The target is thioredoxin, or possibly one domain of it, and the binder is an antibody Fv with VH and VL chains. Every structure and outcome here is a computer prediction, untested by experiment.

Target: MKFEQPDDIQLDGLAERLDGLEETWGNALEKNLIEMNLDPNLKHSVIFIDNLETRVFCCEECDHWRRVEIRVYNEIADRKMCEDCDENY

Starting design: VH: QVQLLESGAELARPGASVKLSCKASGYKFTYYAMQWVRQRPGQGLEWIGAIIPKIGEIRYSQKFKGKATLTADTSSSTASMQLSSLASEDSAVYYCARGYGYADYWGQGTSVTVSS VL: DIQMTQSPSSLSASLGGKVTITCKANQDLYNNIAWYQHKPGKGPRLLIYYASKLASGISSRFSGSGSGRDYSFSISNLEPEDAATYYCLQLVSYPLTFGGGTKLEIK

Backbone model:
């Protein structure tokens, strides 16, 4: 059970817990997966990561968890970031 | 029910570009990633990249950055891969495959032959 | 990139027999590995996921095991249709990487 992929309800719940946090990617995922009784090793699964990242992401510029809808591509940094960080370029 | 129909075989000259298409049916196109894998003659499977149509996120193998360009058109449920600056080593069978991480449905393969 | 060393590269076996194929990764996979069957003229077919789980509709003659960096895949009671090339695939990080493949011939 713990090694199975979360369903959409679990992913939505996890995304709600993550949105707005200022924590590193690994720490935020480990803590919140454990609190939801999910296997923390899900963070080593591209299936889990890609499904979660259709909802939220951890901005590489500021370490804030944000909704994917504000994720943008920055041509100067050649990577994706949140809109707030993008505005600083 | 789930079907991935790939475009037909391609014959191209060195330096040309081709665009391969993968028409999806039988599922909600934006619910799954679409992956691309190739097999050169006598070689194993090589992962090229993946696109997440819902958000337009693309992953590339470093080997294929600049060679392959992945796109998705949600209105036609079609994923496409453009191969540029073709060389003889790009001759292969190219597969599209549905799924995040492992793929559960695969296209039939598109043969690309690059000859002078 | 995660490197997958699959062995052997080819093998030949008798009907009704059993074969075992291995994949070794250069880092822990946490069971995030799948096994595929590939026959000429067809797309690959998923057999095993999450190291040991059978994909839908796949015979229990196929099995997977392992942990950490070392994983195995076995076929028991070999049938003629098992002649194919088999691949492992790591699912831990991008780029996804296949093992080099194992071509199985049935005598």
């Amino acid at each position: 059970m713990k090694f199975e992929q979360p369903d959409d309800i679990q992913l939505d719940g996890l995304a709600e817990r993550l949105d707005g946090l200022e924590e590193t990617w690994g720490n935020a995922l480990e803590k919140n997966l454990i609190e939801m009784n999910l296997d923390p090793n899900l963070k080593h699964s591209v299936i889990f990561i890609d499904n979660l990242e259709t909802r939220v992401f951890c901005c590489e510029e500021c370490d804030h968890w944000r909704r994917v809808e504000i994720r943008v591509y920055n041509e100067i940094a050649d990577r994706k970031m949140c809109e707030d960080c993008d505005e600083n370029y | 029910q789930v079907q991935l129909l790939e475009s037909g075989a391609e014959l191209a000259r060195p330096g040309a570009s081709v665009k391969l298409s993968c028409k999806a049916s039988g599922y909600k196109f934006t619910y799954y990633a679409m992956q691309w894998v190739r097999q050169r003659p006598g070689q194993g499977l090589e992962w090229i990249g993946a696109i997440i149509p819902k958000i337009g996120e693309i992953r590339y193998s470093q080997k294929f950055k600049g060679k392959a360009t992945l796109t998705a058109d949600t209105s036609s449920s079609t994923a496409s891969m453009q191969l540029s600056s073709l060389a003889s080593e790009d001759s292969a069978v190219y597969y599209c495959a549905r799924g995040y991480g492992y793929a559960d449905y695969w296209g039939q393969g598109t043969s690309v032959t690059v000859s002078s | 990139d995660i490197q997958m060393t699959q062995s052997p590269s080819s093998l030949s076996a008798s009907l009704g027999g059993k074969v075992t194929i291995t994949c070794k990764a250069n880092q822990d996979l946490y069971n995030n590995i799948a096994w595929y069957q590939h026959k000429p003229g067809k797309g690959p077919r998923l057999l095993i996921y999450y190291a040991s789980k059978l994909a839908s509709g796949i015979s229990s003659r196929f099995s997977g095991s392992g942990s950490g960096r070392d994983y195995s895949f076995s076929i028991s009671n070999l049938e003629p249709e098992d002649a194919a090339t088999y691949y492992c695939l790591q699912l831990v990080s991008y780029p996804l990487t296949f093992g080099g493949g194992t071509k199985l011939e049935i005598k």

The site spans the target's N-terminal stretch from F3 to D8, a largely helical region from D39 to T54, and a patch around V68 to R71. Numbering is sequential along each chain, not by an antibody scheme. Binder residues carry VH or VL, and all others are the target's.

## VH 57 and VL 30

VH E57 forms salt bridges with target R71 and K80, while VL Y30 rests against N41 and H44. Would dropping a mutant with VH E57→Q and VL Y30→K mean missing a better binder?

No, predicted binding falls sharply, and no reliable pose emerges. Losing the charge pairs or the aromatic ring could be responsible, so the starting design stays.

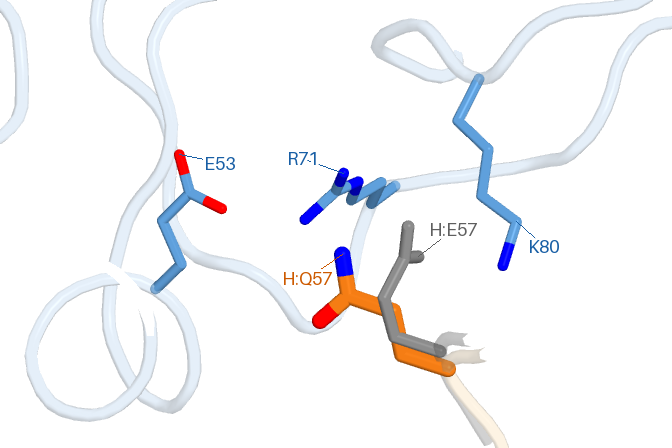
VH E57→Q overlaid on the earlier pose near target E53, R71 and K80, with the old side chain gray, the new one orange and the target blue. Only one of the repeated predictions is pictured each time, with dashes for its possible hydrogen bonds; only those that persist from model to model count as bonds in the text.

## VL 50 and 91

VL Y50 lies against target F3, and VL L91 makes a backbone hydrogen bond with V46. Are VL Y50→F and VL L91→Y together favourable or unfavourable?

Neither: they look neutral in the prediction and are not kept. VL F50 touches F3 and E4, while VL Y91 loses the backbone bond and only grazes Q5 and I47. A small gain may offset a small loss.

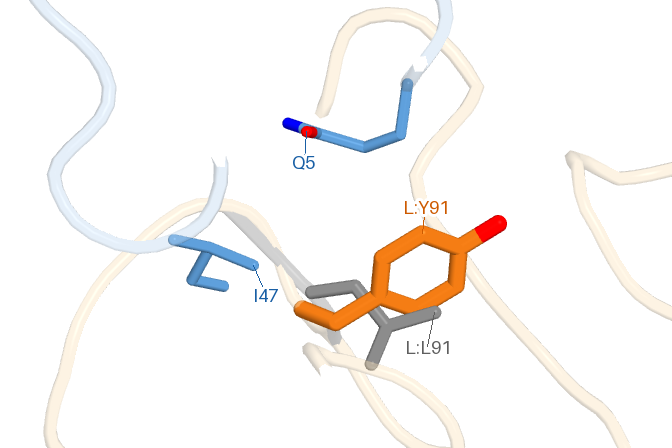
VL L91→Y near target Q5 and I47, with the old binder overlaid on the new pose.

## VL 32 and 94

VL N32 hydrogen-bonds to the target's H44 backbone and touches S45. VL Y94 covers V46 and D50, hydrogen-bonding to the latter. How do VL N32→S and VL Y94→N change affinity?

They are predicted to lower it greatly, leaving the pose uncertain. Both replacements are polar but shorter, so either may fall short of its partner.

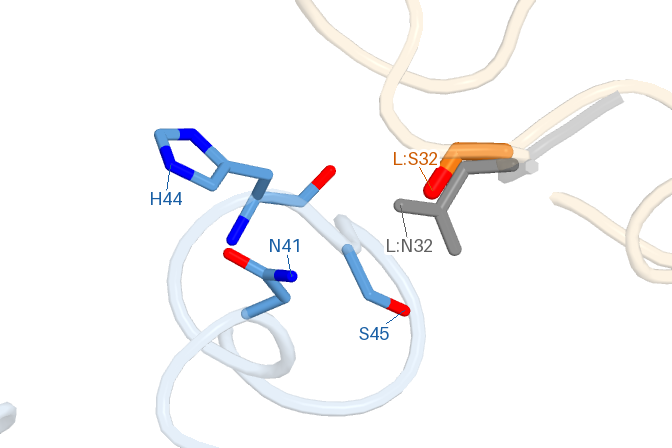
VL N32→S overlaid on the earlier pose beside target N41, H44 and S45.

## VH 101

VH G101, in CDR-H3, only brushes target V46 and I47. Does VH G101→K weaken binding?

No, it greatly strengthens predicted binding and is carried forward. The lysine reaches Q5, and the interface shifts: VH Y31 meets R55, and VH Y32 touches N51 and hydrogen-bonds to D8. VH Y100 leaves I47 and D50, and VH R59 loses its salt bridge to D50. A long side chain probably helps by reaching the N-terminal stretch, which glycine cannot do.

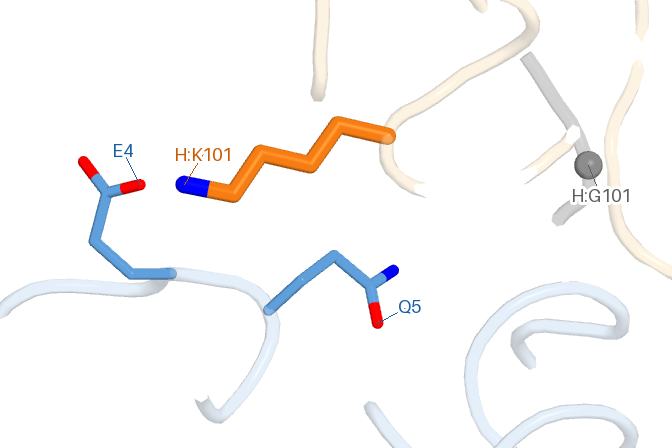
VH G101→K near target E4 and Q5, with the old binder overlaid on the new pose.

## VL 96

VL L96 now makes only faint contact with target V46. Imagine the best design so far with just VL L96→F. How would its affinity compare?

It is expected to be much lower, with no dependable pose. The larger, rigid ring may crowd V46 or disturb the junction of VH and VL. A light contact need not mean spare room.

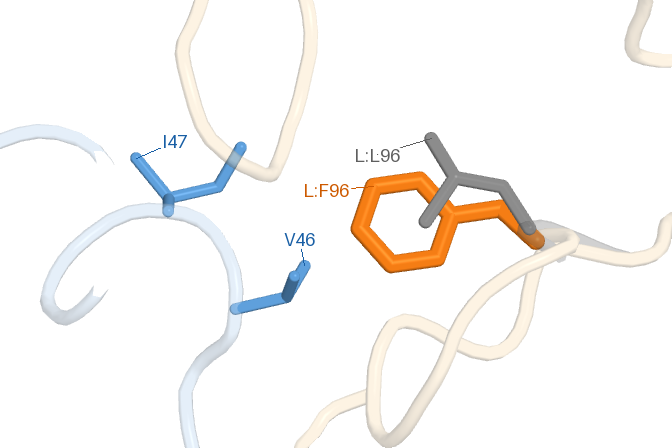
VL L96→F overlaid on the earlier pose near target V46 and I47.

## VL 93 and 94

VL S93 skims target V46, and VL Y94 still holds V46 and D50. Would discarding VL S93→L with VL Y94→W cost us a better binder?

No, modelled binding declines steeply and the pose is unresolved. Tryptophan stays aromatic but lacks the hydroxyl that suits D50. Added bulk at either position could also be the cause.

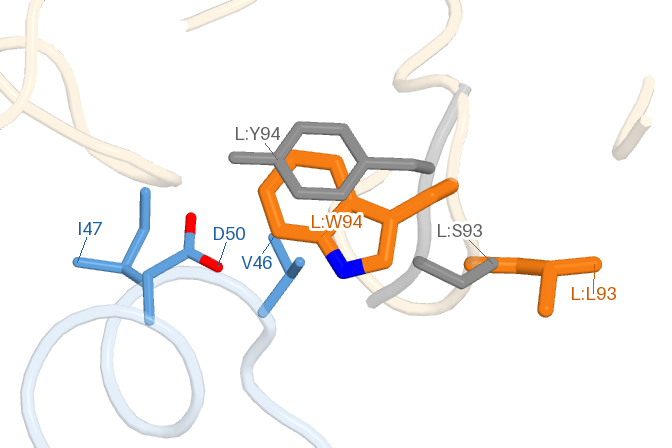
VL S93→L and VL Y94→W overlaid on the earlier pose near target V46, I47 and D50.

## VH 30 and 102

VH T30 has no consistent target contact, and VH Y102 sits against Q5. Is the pair VH T30→A and VH Y102→A favourable?

Yes, it is predicted to be favourable, and both changes join the best design so far. The alanines lightly touch T54 and I47, respectively. VH R59 regains its salt bridge to D50, VL Y30 meets N41, and VL N32 switches its hydrogen bond from the H44 backbone to that of N41. VH K54 loses a bond to the T54 backbone. Removing the ring may let the loops settle, though neither change is tested alone.

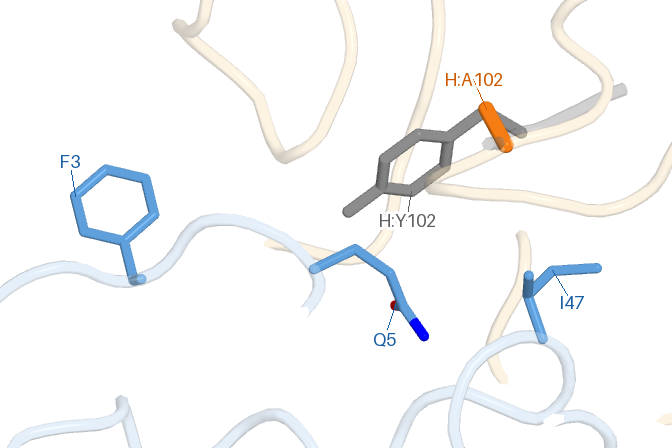
VH Y102→A near target F3, Q5 and I47.

## VH 99 and 101

VH G99 grazes target I47 and N51, while VH K101 lies along Q5 and now forms a salt bridge with E4. What do VH G99→A and VH K101→F do to affinity?

They leave predicted affinity about unchanged and are not adopted. VH A99 contacts I47, VH F101 keeps Q5 without the salt bridge, and VH Y100 gains a hydrogen bond to the D8 backbone. Reaching Q5 may matter more than charge, or the gains may compensate.

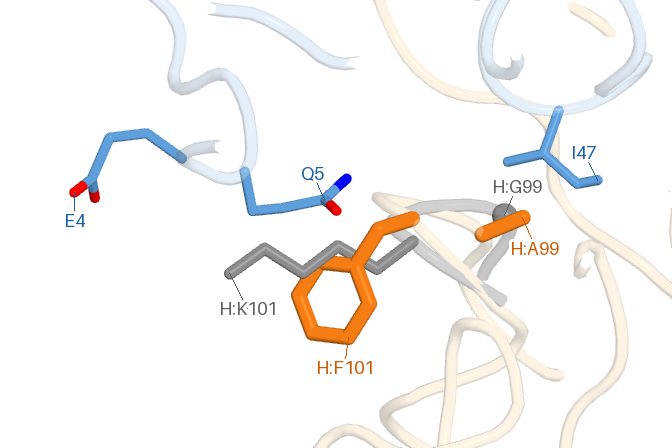
VH G99→A and VH K101→F near target E4, Q5 and I47.

## VH 102 and VL 94

VH A102 is just within reach of target I47, and VL Y94 spans V46 and D50. Do VH A102→I and VL Y94→I weaken binding?

Yes, severely in the prediction, which finds no convincing pose. Isoleucine cannot hydrogen-bond to D50 as tyrosine does, and renewed bulk at VH 102 may also hurt.

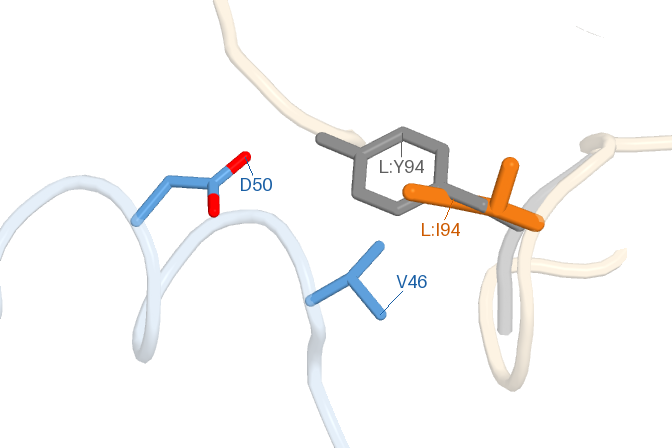
VL Y94→I overlaid on the earlier pose near target V46 and D50.

## VL 91 and 94

VL L91 bonds to the target's V46 backbone and leans on I47, beside VL Y94 on V46 and D50. How would a version with VL L91→Y and VL Y94→L compare?

Its computed affinity is far lower, and its pose is unclear. Since VL L91→Y was tolerated in an earlier pair, suspicion falls mainly on losing the tyrosine at VL 94.

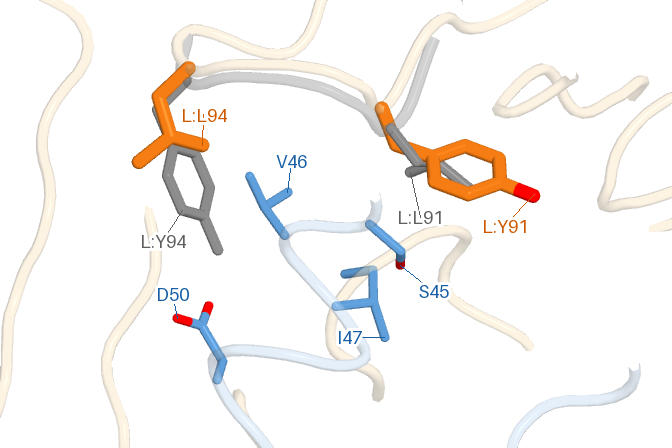
VL L91→Y and VL Y94→L overlaid on the earlier pose near target S45, V46, I47 and D50.

## VL 30 and 91

VL Y30 touches target N41 and H44, and VL L91 engages V46 and I47. Would skipping VL Y30→F with VL L91→Y mean overlooking a better binder?

No, predicted binding declines. VL F30 moves to M1, K2 and F3, while VL Y91 loses the backbone bond and scarcely meets I47. Tyrosine may be too large to seat the loop against V46, a cost possibly masked in its pairing with VL Y50→F.

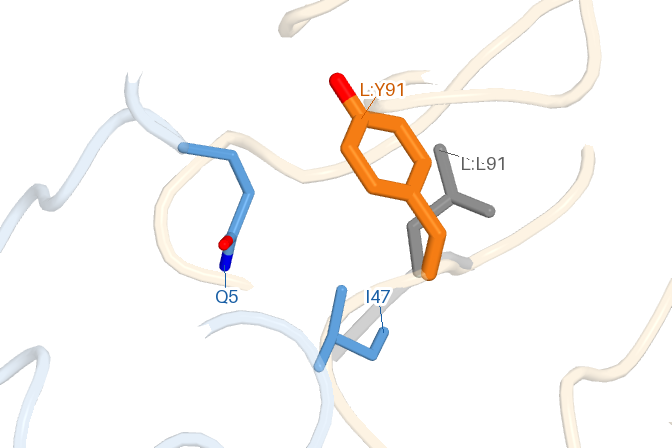
VL L91→Y near target Q5 and I47, with the old binder overlaid on the new pose.

## VL 30 and 92

VL Y30 lies over target N41 and H44, and VL V92 brushes H44 and V46. Are VL Y30→R and VL V92→L favourable or unfavourable?

They are strongly unfavourable in the model. Both new residues contact H44, but VL R30 misses N41, and VL N32 loses its bond to that backbone. Together with the earlier lysine mutant, this suggests that a flexible, positive side chain replaces the ring at VL 30 poorly, although neither was tried alone.

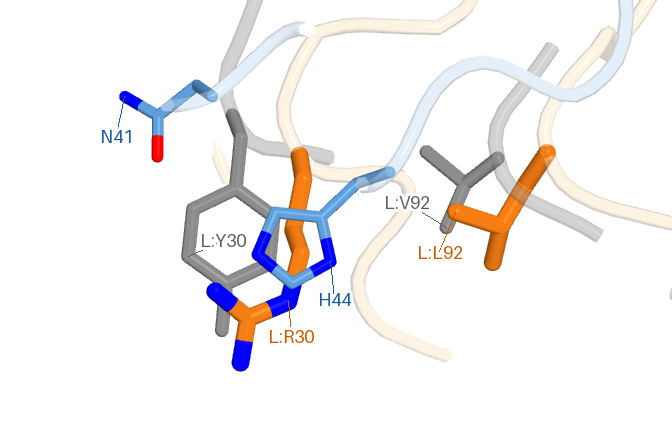
VL Y30→R and VL V92→L near target N41 and H44.

## VH 30 and VL 92

VH A30 makes slight contact with target T54, as VL V92 does with H44 and V46. How do VH A30→V and VL V92→P affect affinity?

They probably leave it unchanged in the model, so neither is kept. Both retain those light contacts. Hydrogen bonds appear from the VH G99 backbone to N51 and from VL N32 to the H44 backbone, while VH Y32 leaves N51 and VL L91 leaves I47. These exchanges may cancel.

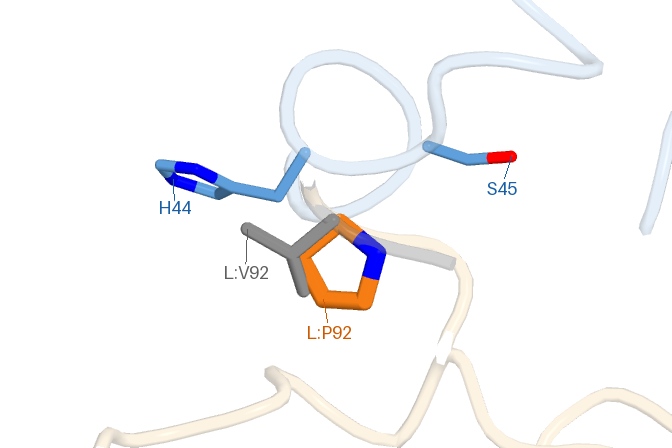
VL V92→P near target H44 and S45.

## VH 57 and VL 53

VH E57 forms a salt bridge with target R71, and VL K53 rests on F3. Do VH E57→Q and VL K53→N weaken binding?

No, they strengthen predicted binding, and both are kept. VL N53 hydrogen-bonds to E4 and the F3 backbone, while VH Q57 only skims D50 and R71. VH Y100 gains contact and a backbone bond with D8, and VH K101 reaches D7. The VH R59 bridge to D50 and the VL N32 bond to N41 disappear.

The short amide at VL 53 plausibly suits the exposed N-terminal backbone, though the credit is shared. The result also hints that VL Y30→K drove the first mutant's decline.

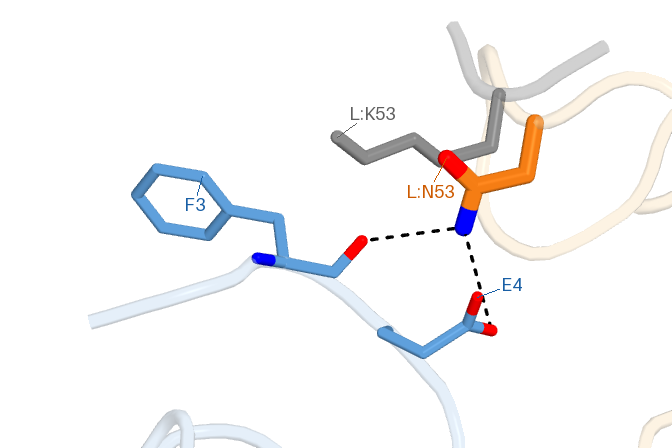
VL K53→N beside target F3 and E4.

## VL 30 and 92 again

VL Y30 contacts target N41 and H44, and VL V92 now makes a backbone hydrogen bond with V46. Picture a version with VL Y30→F and VL V92→I. How would it compare?

Its expected affinity is comparable, so the design stays as it is. VL F30 keeps both contacts, suggesting that the ring matters more than its hydroxyl. VL I92 touches H44 but loses the V46 bond, and VL N32 loses its bond to the H44 backbone, with no evident cost.

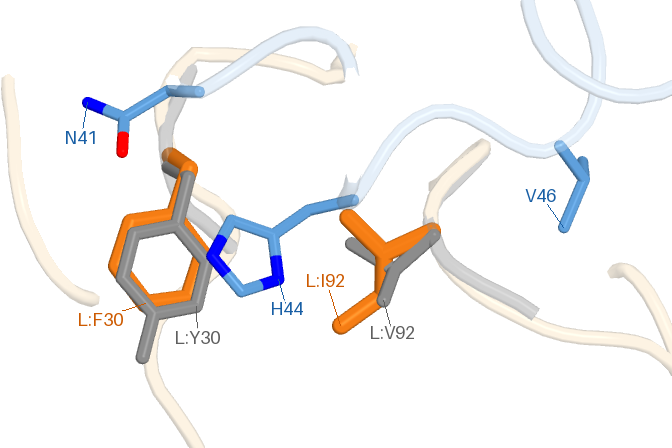
VL Y30→F and VL V92→I near target N41, H44 and V46.

## What the target wants

The best design overall carries VH T30→A, VH E57→Q, VH G101→K, VH Y102→A and VL K53→N. It is predicted to bind far better than the start, in a confidently modelled pose.

Final design: VH: QVQLLESGAELARPGASVKLSCKASGYKFAYYAMQWVRQRPGQGLEWIGAIIPKIGQIRYSQKFKGKATLTADTSSSTASMQLSSLASEDSAVYYCARGYKAADYWGQGTSVTVSS VL: DIQMTQSPSSLSASLGGKVTITCKANQDLYNNIAWYQHKPGKGPRLLIYYASNLASGISSRFSGSGSGRDYSFSISNLEPEDAATYYCLQLVSYPLTFGGGTKLEIK

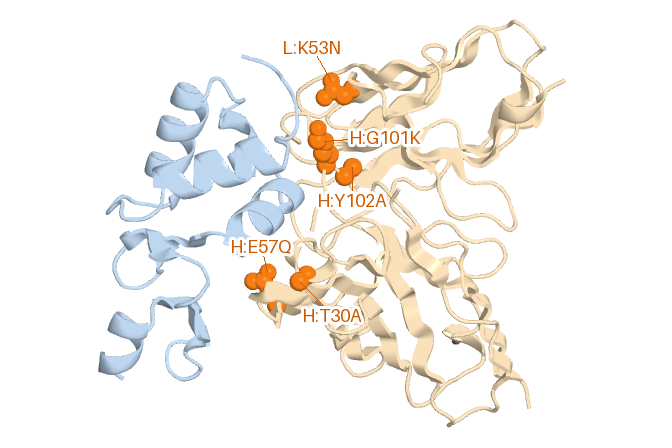
The final complex, with the target pale blue, the binder pale orange and the changed side chains as orange spheres.

Along the central helical region, the predictions favor tyrosine at VL 94, covering V46 and hydrogen-bonding to D50. Every mutant replacing it fares far worse, though each carries a second change. They also favor leucine at VL 91 and 96, backbone bonding to V46, an aromatic ring at VL 30 over N41 and H44, and asparagine at VL 32.

At the N-terminal stretch, they favor a long side chain at VH 101 reaching Q5, the only gain traced to a single change, with alanine beside it at VH 102. Polar partners complete this edge: VL N53 and VL Y49 bond to E4, and VH Y32 and VH Y100 to D8. Across the site, VL Y50 bonds to D39 and VH K54 pairs with E69, while the salt bridge to R71 appears dispensable.

The predictions argue against phenylalanine at VL 96 and, less certainly, against tyrosine at VL 91, lysine or arginine at VL 30, and any replacement of VL Y94.